# Reading an antibody interface on a phage tail protein

How can an antibody cover greasy side chains while accommodating the charged ones beside them? This site on a Lactobacillaceae phage tail protein mixes methionines and phenylalanines with acidic residues, which are costly to strip of water. All structures and binding outcomes here come from computation, not measurement.

Target: MTVKKATDKFEFGGLQLDLKLTGSSVLNIEKRLGKSMMSLFMSADGGMKLPPLNEMLIVLQGANQTHGITDDKIIKAFDKYYEAGNVPMDLFSVLTDLFQESGFFGKTDSASKTTTESEPTLDSEPANTDSKL

Starting antibody Fv: VH: QVQLVQSGAEVKKPGSSVKVSCKASGGTLIRTAFSWVRQAPGQGLEYLGYIYFFIEYTNYNEKFKGRVTITADKSTSTAYMELSSLRSEDTAVYYCARVDIRPLRDYKSSYVWGQGTMVTVSS VL: DVVMTQSPLSLPVTLGQPASISCRSSQSLPSVRPPKGLNWFQQRPGQSPRRLIYKVSNRASGVPDRFSGSGSGTDFTLKISRVEAEDVGVYYCMQDYYYPYTFGQGTKLEIK

A model of the two together, with the target as the first chain:
């Protein structure tokens, strides 16, 4: 967010979404998921994983700033998105791009997969929600 | 700088298989897909399939489904393409190409090609 | 599969003159959406291809502004405003809207 426009525009199954991860959007999304967004996209070995579709749609809806986009609209839009030749992997790519720009995954551009990834020496999940205020 | 280095030229007999490697250096592979494209001598480009490297999600051109297998080795930052049941019309230069998957960004440097691997299928 | 048809297949051009390459798809391609769109690639003699244009009209990094892309629906065009000696090679359009992704046959650009 810090070096980009306020939102990222994304057409999703006929919907015109404006995507932005704010502290409040992350908190609301995590409340709906019942778990950390970090654990949703990151595996325990430091790699990435493809979340269940319903969880990706919760993230998409929660990141959207456009007024009037309900869960029902998102679900119907996914049907059109899929019919246009897109798959859940394409949505995964959109969400991880959004997270990258917000700094959620860190800023490494190195080929970290050419070396053994170190697990953090301490807990790798955000430990303090106060840092999101 | 991102670079792709492919394995060397191969001469194969009809009915055999070939496995071409594509090693990436530089940059991150987290949001990277590798595409495989071939070019028969004097001909145009033909798409074989791709792999989203990190999660190993593959998609194949139906024309080659059943004969082509695309894999990834995350520990060596290497993508592989294997083509089985080779015939003379499979003689071609085989390219890998790396694509950064940044669908929300206007990212201008997202398509990098390997040097190509000549595969010759002859009796 | 979406068939991409290029014309001309051979394009001799006088140095410094404009060049235009047409690419027609067998079915309508939707409006540009990242990362999908009509692409143009250049393959210089003895080299791997490189991308010139993505999403119909966006120049890739390091591509001179004499290259431009345009079009919609089924009809797309690559233009070179002033051909230079380094522009010799084969040009391919490629659609990545519908799988499998498909290329045009190529247009060989040569200096007269």
């Amino acid at each position: 967010m810090t070096v980009k426009k306020a939102t990222d525009k994304f057409e999703f199954g006929g919907l015109q979404l404006d995507l932005k991860l704010t502290g409040s959007s992350v908190l609301n999304i995590e409340k709906r998921l019942g778990k950390s967004m970090m654990s949703l996209f990151m595996s325990a070995d430091g790699g990435m994983k493809l979340p269940p579709l319903n969880e990706m749609l919760i993230v998409l809806q929660g990141a959207n700033q456009t007024h009037g986009i309900t869960d029902d609209k998102i679900i119907k839009a996914f049907d059109k998105y899929y019919e246009a030749g897109n798959v859940p992997m394409d949505l995964f790519s959109v969400l991880t791009d959004l997270f990258q720009e917000s700094g959620f995954f860190g800023k490494t551009d190195s080929a970290s997969k050419t070396t053994t990834e170190s697990e953090p020496t301490l807990d790798s999940e955000p430990a303090n929600t106060d840092s999101k205020l | 700088q991102v670079q792709l280095v492919q394995s060397g030229a191969e001469v194969k007999k009809p009915g055999s298989s070939v496995k071409v490697s594509c090693k990436a250096s530089g940059g991150t592979l987290i949001r990277t897909a590798f595409s495989w494209v071939r070019q028969a001598p004097g001909q145009g480009l033909e798409y074989l399939g791709y792999i989203y490297f990190f999660i190993e999600y593959t998609n194949y051109n139906e024309k080659f489904k059943g004969r082509v297998t695309i894999t990834a080795d995350k520990s060596t930052s290497t993508a592989y393409m294997e083509l089985s049941s080779l015939r003379s019309e499979d003689t071609a230069v085989y390219y890998c190409a790396r694509v950064d998957i940044r669908p929300l960004r206007d990212y201008k440097s997202s398509y990098v090609w390997g040097q190509g691997t000549m595969v010759t299928v002859s009796s | 599969d979406v068939v991409m048809t290029q014309s001309p297949l051979s394009l001799p051009v006088t140095l410094g003159q404009p060049a235009s390459i047409s690419c027609r798809s067998s079915q309508s391609l939707p409006s540009v959406r990242p990362p999908k769109g009509l692409n143009w690639f250049q393959q210089r003699p003895g080299q791997s291809p490189r991308r010139l244009i993505y999403k119909v009209s966006n120049r890739a990094s390091g591509v001179p502004d004499r290259f431009s892309g345009s079009g919609s629906g089924t009809d797309f065009t690559l233009k070179i405003s002033r051909v230079e000696a380094e522009d010799v090679g084969v040009y391919y359009c490629m659609q990545d809207y519908y799988y499998p992704y498909t290329f045009g046959q190529g247009t060989k650009l040569e200096i007269k």

Numbering is sequential along each chain. Each trial modifies the baseline, the best design so far.

## Heavy-chain Ile55 to Val

Heavy-chain Ile55 rests against target Met48 and Met89. What does shortening it to Val do?

Computed binding barely changes, and the baseline stays. In a shifted pose, Val keeps both partners and adds target Lys49 and Phe92, perhaps offsetting its smaller size.

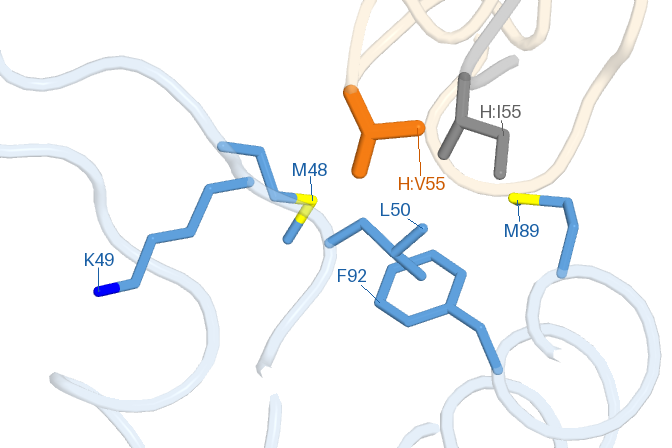
Heavy-chain Ile55 (gray) to Val (orange), with target Met48, Met89 and Phe92 (blue). These views use one predicted model apiece and draw its polar contacts as dashes; a bond that most other predictions lack is treated as absent in the text.

## Heavy-chain Arg31 to His and Pro103 to Arg

Heavy-chain Arg31 hydrogen-bonds to target Gln100, while heavy-chain Pro103 lies against target Ser93, Val94 and Asp97. How do His and Arg, respectively, fare?

The pair ranks far lower and is dropped. No reliable pose emerges. Arginine may crowd the target helix, but either substitution could be responsible.

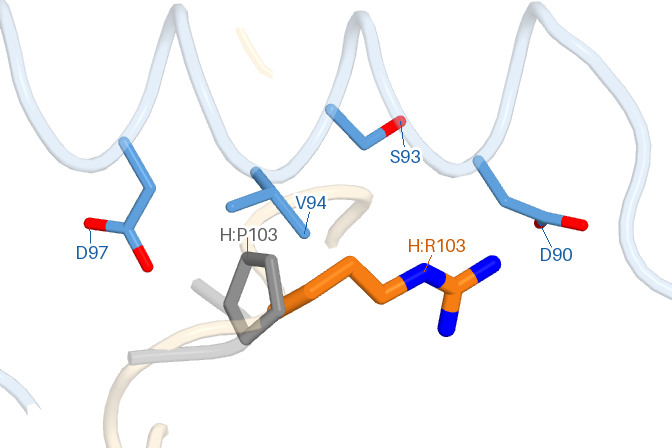
Heavy-chain Pro103 to Arg, with target Ser93, Val94 and Asp97.

## Heavy-chain Arg102 to Ser

Heavy-chain Arg102 forms salt bridges with target Asp97 and Glu101. What happens with a neutral Ser?

Predicted binding holds level, leaving the baseline unchanged. Ser hydrogen-bonds to target Asp97, and heavy-chain Arg31 trades its bond to target Gln100 for a salt bridge with Glu101, possibly compensating.

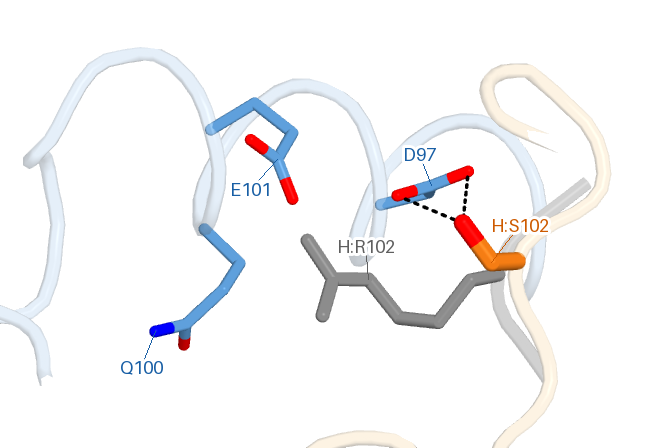
Heavy-chain Arg102 to Ser, with target Asp97 and Glu101.

## Heavy-chain Phe54 to Ala

In CDR-H2, heavy-chain Phe54 leans on target loop residues Gly47 and Met48. What follows if Ala replaces it?

Computed binding goes up, and this becomes the baseline. Ala only grazes target Met48, but the pose shifts and heavy-chain Tyr52 reaches target Phe92. Removing the ring may let the antibody settle better.

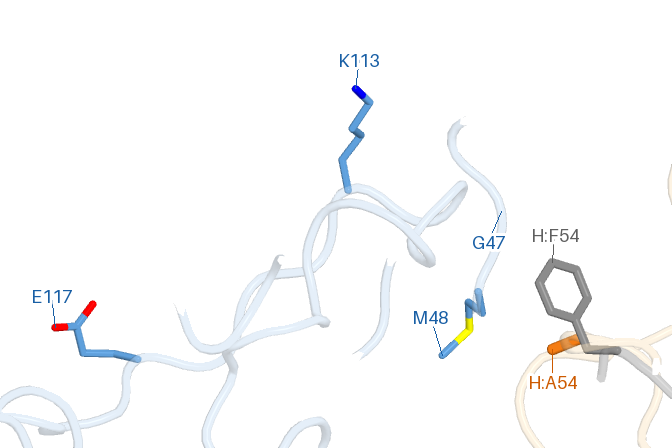
Heavy-chain Phe54 to Ala, with target Gly47 and Met48.

## Heavy-chain Ile55 to Val, beside Ala54

Heavy-chain Ile55 now touches target Met48, Lys49, Leu50, Met89 and Phe92. How does Val do in this setting?

It ranks about the same, so Ile stays. Val loses target Leu50, while light-chain Arg33 gains a hydrogen bond to target Asn86, plausibly an even trade.

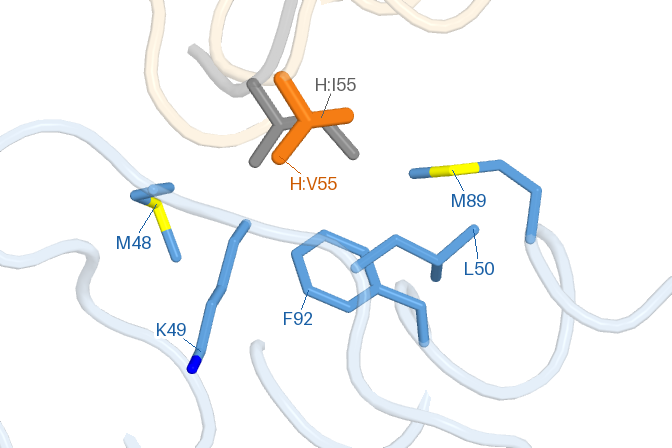
Heavy-chain Ile55 to Val, with target Met48, Leu50 and Met89.

## Heavy-chain Leu104 to Ile

Heavy-chain Leu104, in CDR-H3, sits between a target strand (Asp8, Phe10) and helix (Val94, Asp97, Leu98), its backbone hydrogen-bonded to that Asp97. What does its isomer Ile do?

The substitution is predicted to impair binding severely and is discarded. No dependable pose results. Ile branches nearer the backbone, which may not suit this pocket.

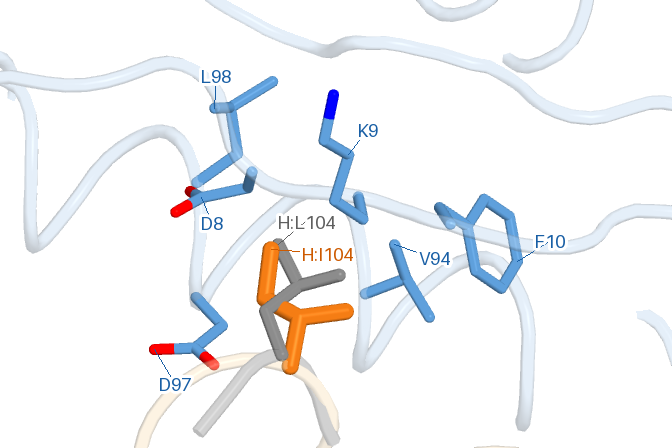
Heavy-chain Leu104 to Ile, with target Phe10, Val94 and Leu98.

## Heavy-chain Ile55 to Leu and Pro103 to Ala

Heavy-chain Ile55 covers the patch around target Met48 and Met89, and heavy-chain Pro103 meets target Ser93, Val94 and Asp97. What if they become Leu and Ala?

Computed binding goes down, and the baseline stands. Leu keeps the same partners, while Ala exchanges packing against target Asp97 for a backbone hydrogen bond. Heavy-chain Arg31 also switches from target Gln100 to Asp97. Losing proline's rigidity may be the cost, though neither substitution is tested alone.

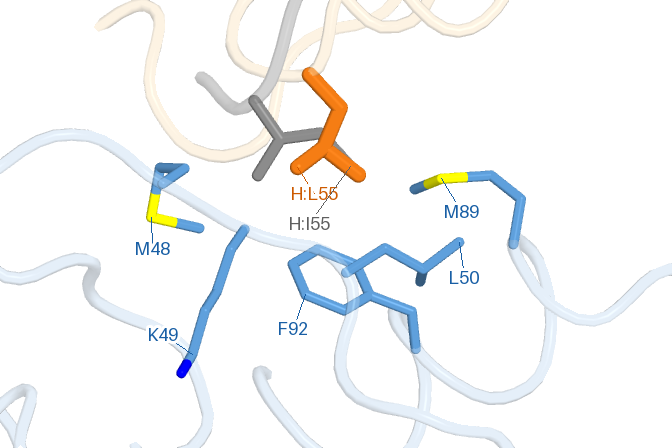
Heavy-chain Ile55 to Leu, with target Met48, Met89 and Phe92.

## Heavy-chain Tyr57 to Asp and Leu104 to Asn

Heavy-chain Tyr57 contacts target Leu50 and Met89, and heavy-chain Leu104 occupies the pocket by target Phe10. How do Asp and Asn compare?

This variant is expected to be a much weaker binder and is set aside. It cannot be placed with confidence. Both substitutions bring polar groups to greasy surfaces, so either could be at fault.

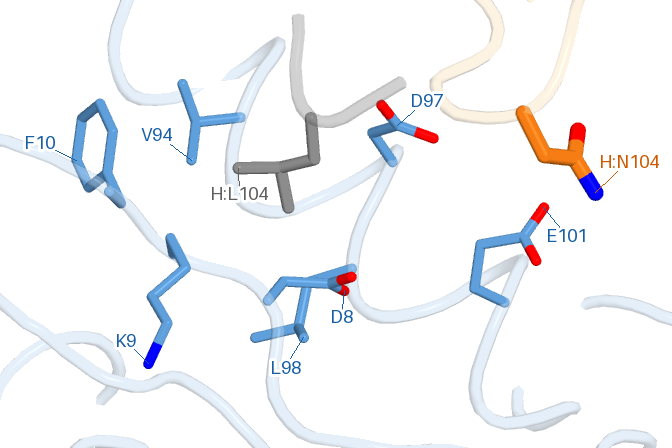
Heavy-chain Leu104 to Asn, overlaid on the baseline's pose, with target Phe10, Val94 and Leu98.

## Light-chain Tyr98 to His

Light-chain Tyr98 lies against target Gly85. Does His change anything?

The ranking hardly moves, and Tyr is retained. His makes no lasting contact, but light-chain Arg33 hydrogen-bonds to target Asn86 and the Ala84 backbone, and heavy-chain Ile30 meets target Met48. These gains may cover the loss.

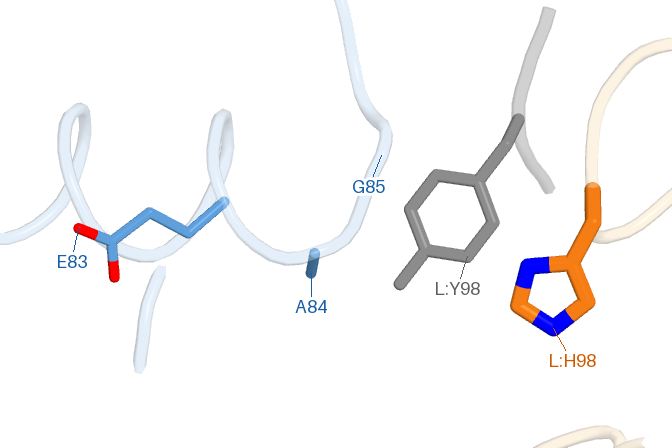
Light-chain Tyr98 to His, with target Ala84 and Gly85.

## Heavy-chain Ile101 to Leu and Tyr107 to Arg

Heavy-chain Ile101 just brushes target Ser93, and heavy-chain Tyr107 has no stable target partner. What do Leu and Arg bring?

Together they are expected neither to help nor to hurt, and neither is kept. Leu settles against target Ser93, while Arg finds no steady partner, suggesting that extra positive charge achieves little unless it pairs.

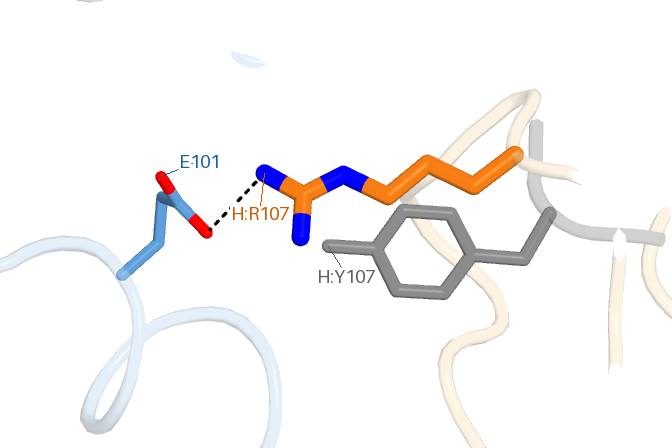
Heavy-chain Tyr107 to Arg, with target Glu101.

## Heavy-chain Leu104 to Arg

Heavy-chain Leu104 touches the target's acidic Asp8 and Asp97 as well as its nonpolar Phe10, Val94 and Leu98. How does Arg suit that mixture?

Computed binding drops sharply, so Leu remains. No trustworthy pose appears. Considered alongside Ile, this suggests that the pocket needs leucine's shape as well as its greasiness.

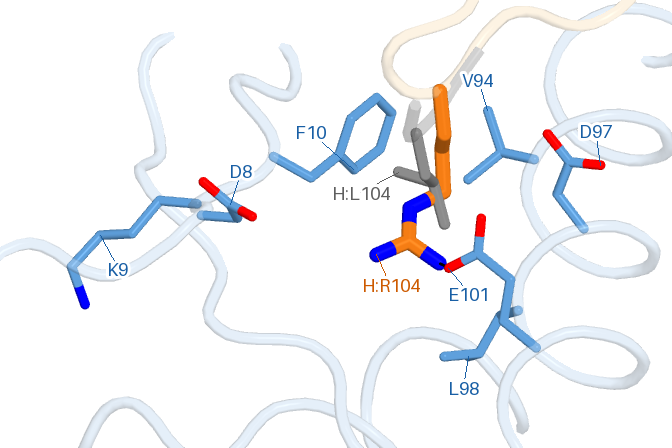
Heavy-chain Leu104 to Arg, with target Asp8, Phe10 and Asp97.

## Heavy-chain Arg31 to Asn and Ile101 to Tyr

Heavy-chain Arg31 hydrogen-bonds to target Gln100, and heavy-chain Ile101 skims target Ser93. Where do Asn and Tyr leave the design?

It ranks higher and becomes the baseline. Asn hydrogen-bonds to target Thr96, while Tyr lightly contacts target Ser93 and Asp97. Heavy-chain Ile30 reaches target Phe105, and heavy-chain Arg105 adds a salt bridge to target Asp97. The shifted fit may explain the gain, which cannot be assigned to either substitution.

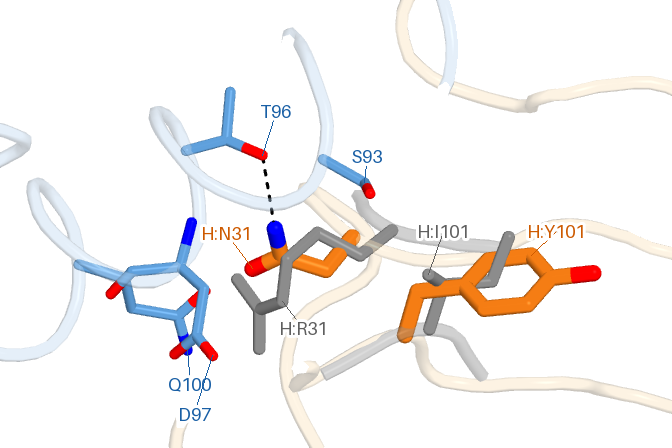
Heavy-chain Arg31 to Asn and Ile101 to Tyr, with target Ser93, Thr96, Asp97 and Gln100.

## Heavy-chain Ile55 to Val and Asp106 to Pro

Heavy-chain Ile55 contacts target Met48, Lys49, Met89 and Phe92, whereas heavy-chain Asp106 lacks a steady target partner. What comes of Val and Pro together?

The pair is predicted to improve binding and is carried forward. Val keeps those contacts, and Pro gains none. Heavy-chain Arg105 now hydrogen-bonds to the target Asp97 backbone, and heavy-chain Lys108 forms a salt bridge with target Glu101. Val made little difference on earlier baselines, so Pro may contribute by stiffening the loop or removing a repelled charge, but it is untested alone.

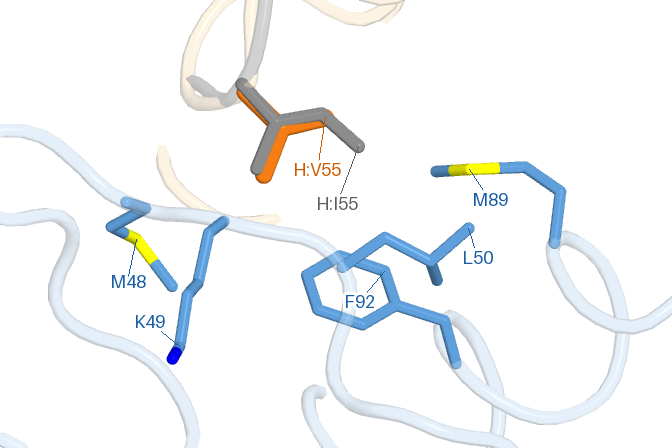
Heavy-chain Ile55 to Val, with target Met48, Lys49, Met89 and Phe92.

## Heavy-chain Tyr52 to Asp and light-chain Ser31 to Gly

Heavy-chain Tyr52 presses on target Met89 and Phe92 and hydrogen-bonds to target Ser93. Light-chain Ser31 makes no consistent target contact. How do Asp and Gly fare?

They are expected to hurt greatly and are not adopted. No convincing pose forms. Replacing a ring with a charge on a greasy patch is the likelier cause, although Gly could also loosen its loop.

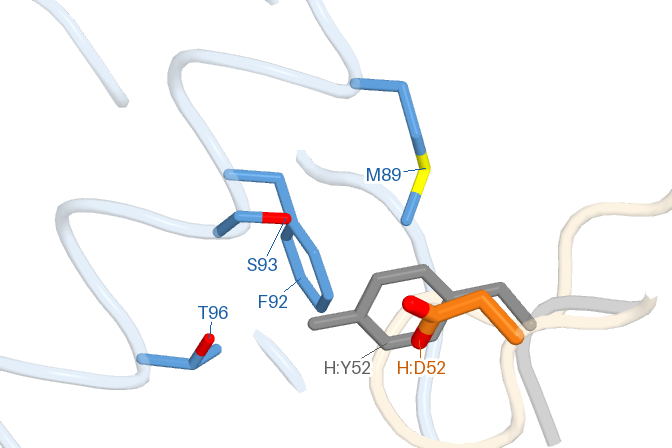
Heavy-chain Tyr52 to Asp, overlaid on the baseline's pose, with target Met89, Phe92 and Ser93.

## What this target wants

The best design ranks far higher than the start. It carries heavy-chain Arg31 to Asn, Phe54 to Ala, Ile55 to Val, Ile101 to Tyr and Asp106 to Pro.

Its sequence: VH: QVQLVQSGAEVKKPGSSVKVSCKASGGTLINTAFSWVRQAPGQGLEYLGYIYFAVEYTNYNEKFKGRVTITADKSTSTAYMELSSLRSEDTAVYYCARVDYRPLRPYKSSYVWGQGTMVTVSS VL: DVVMTQSPLSLPVTLGQPASISCRSSQSLPSVRPPKGLNWFQQRPGQSPRRLIYKVSNRASGVPDRFSGSGSGTDFTLKISRVEAEDVGVYYCMQDYYYPYTFGQGTKLEIK

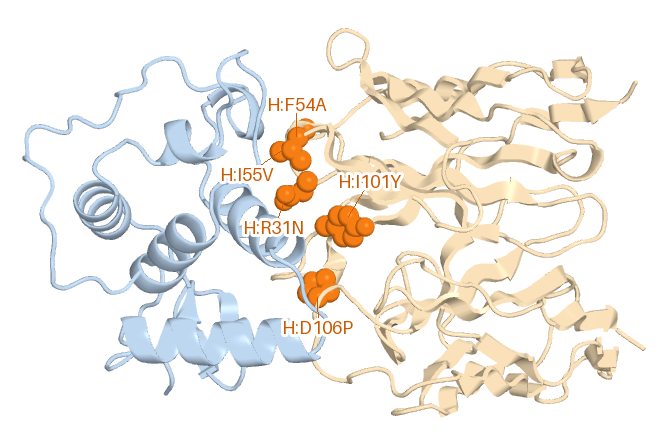
The final complex, with the target pale blue, the antibody pale orange and substituted side chains as orange spheres.

The predictions favor an interface led by the heavy chain. In CDR-H3, they favor Leu104 in the pocket and Pro103 against the target helix. Around these, heavy-chain Arg102, Arg105 and Lys108 pair with the target's acidic cluster of Asp8, Asp97 and Glu101, although Ser can stand in for that Arg102.

On the target's methionine patch, they favor aromatic heavy-chain Tyr52, small Ala54 and either Ile or Val at 55. Heavy-chain Asn31 with Tyr101, and Val55 with Pro106, are supported as pairs. The predictions argue against replacing heavy-chain Leu104, even with Ile, and against Phe at heavy-chain 54. More tentatively, they discourage removing heavy-chain Pro103 or putting acids at heavy-chain 52 and 57.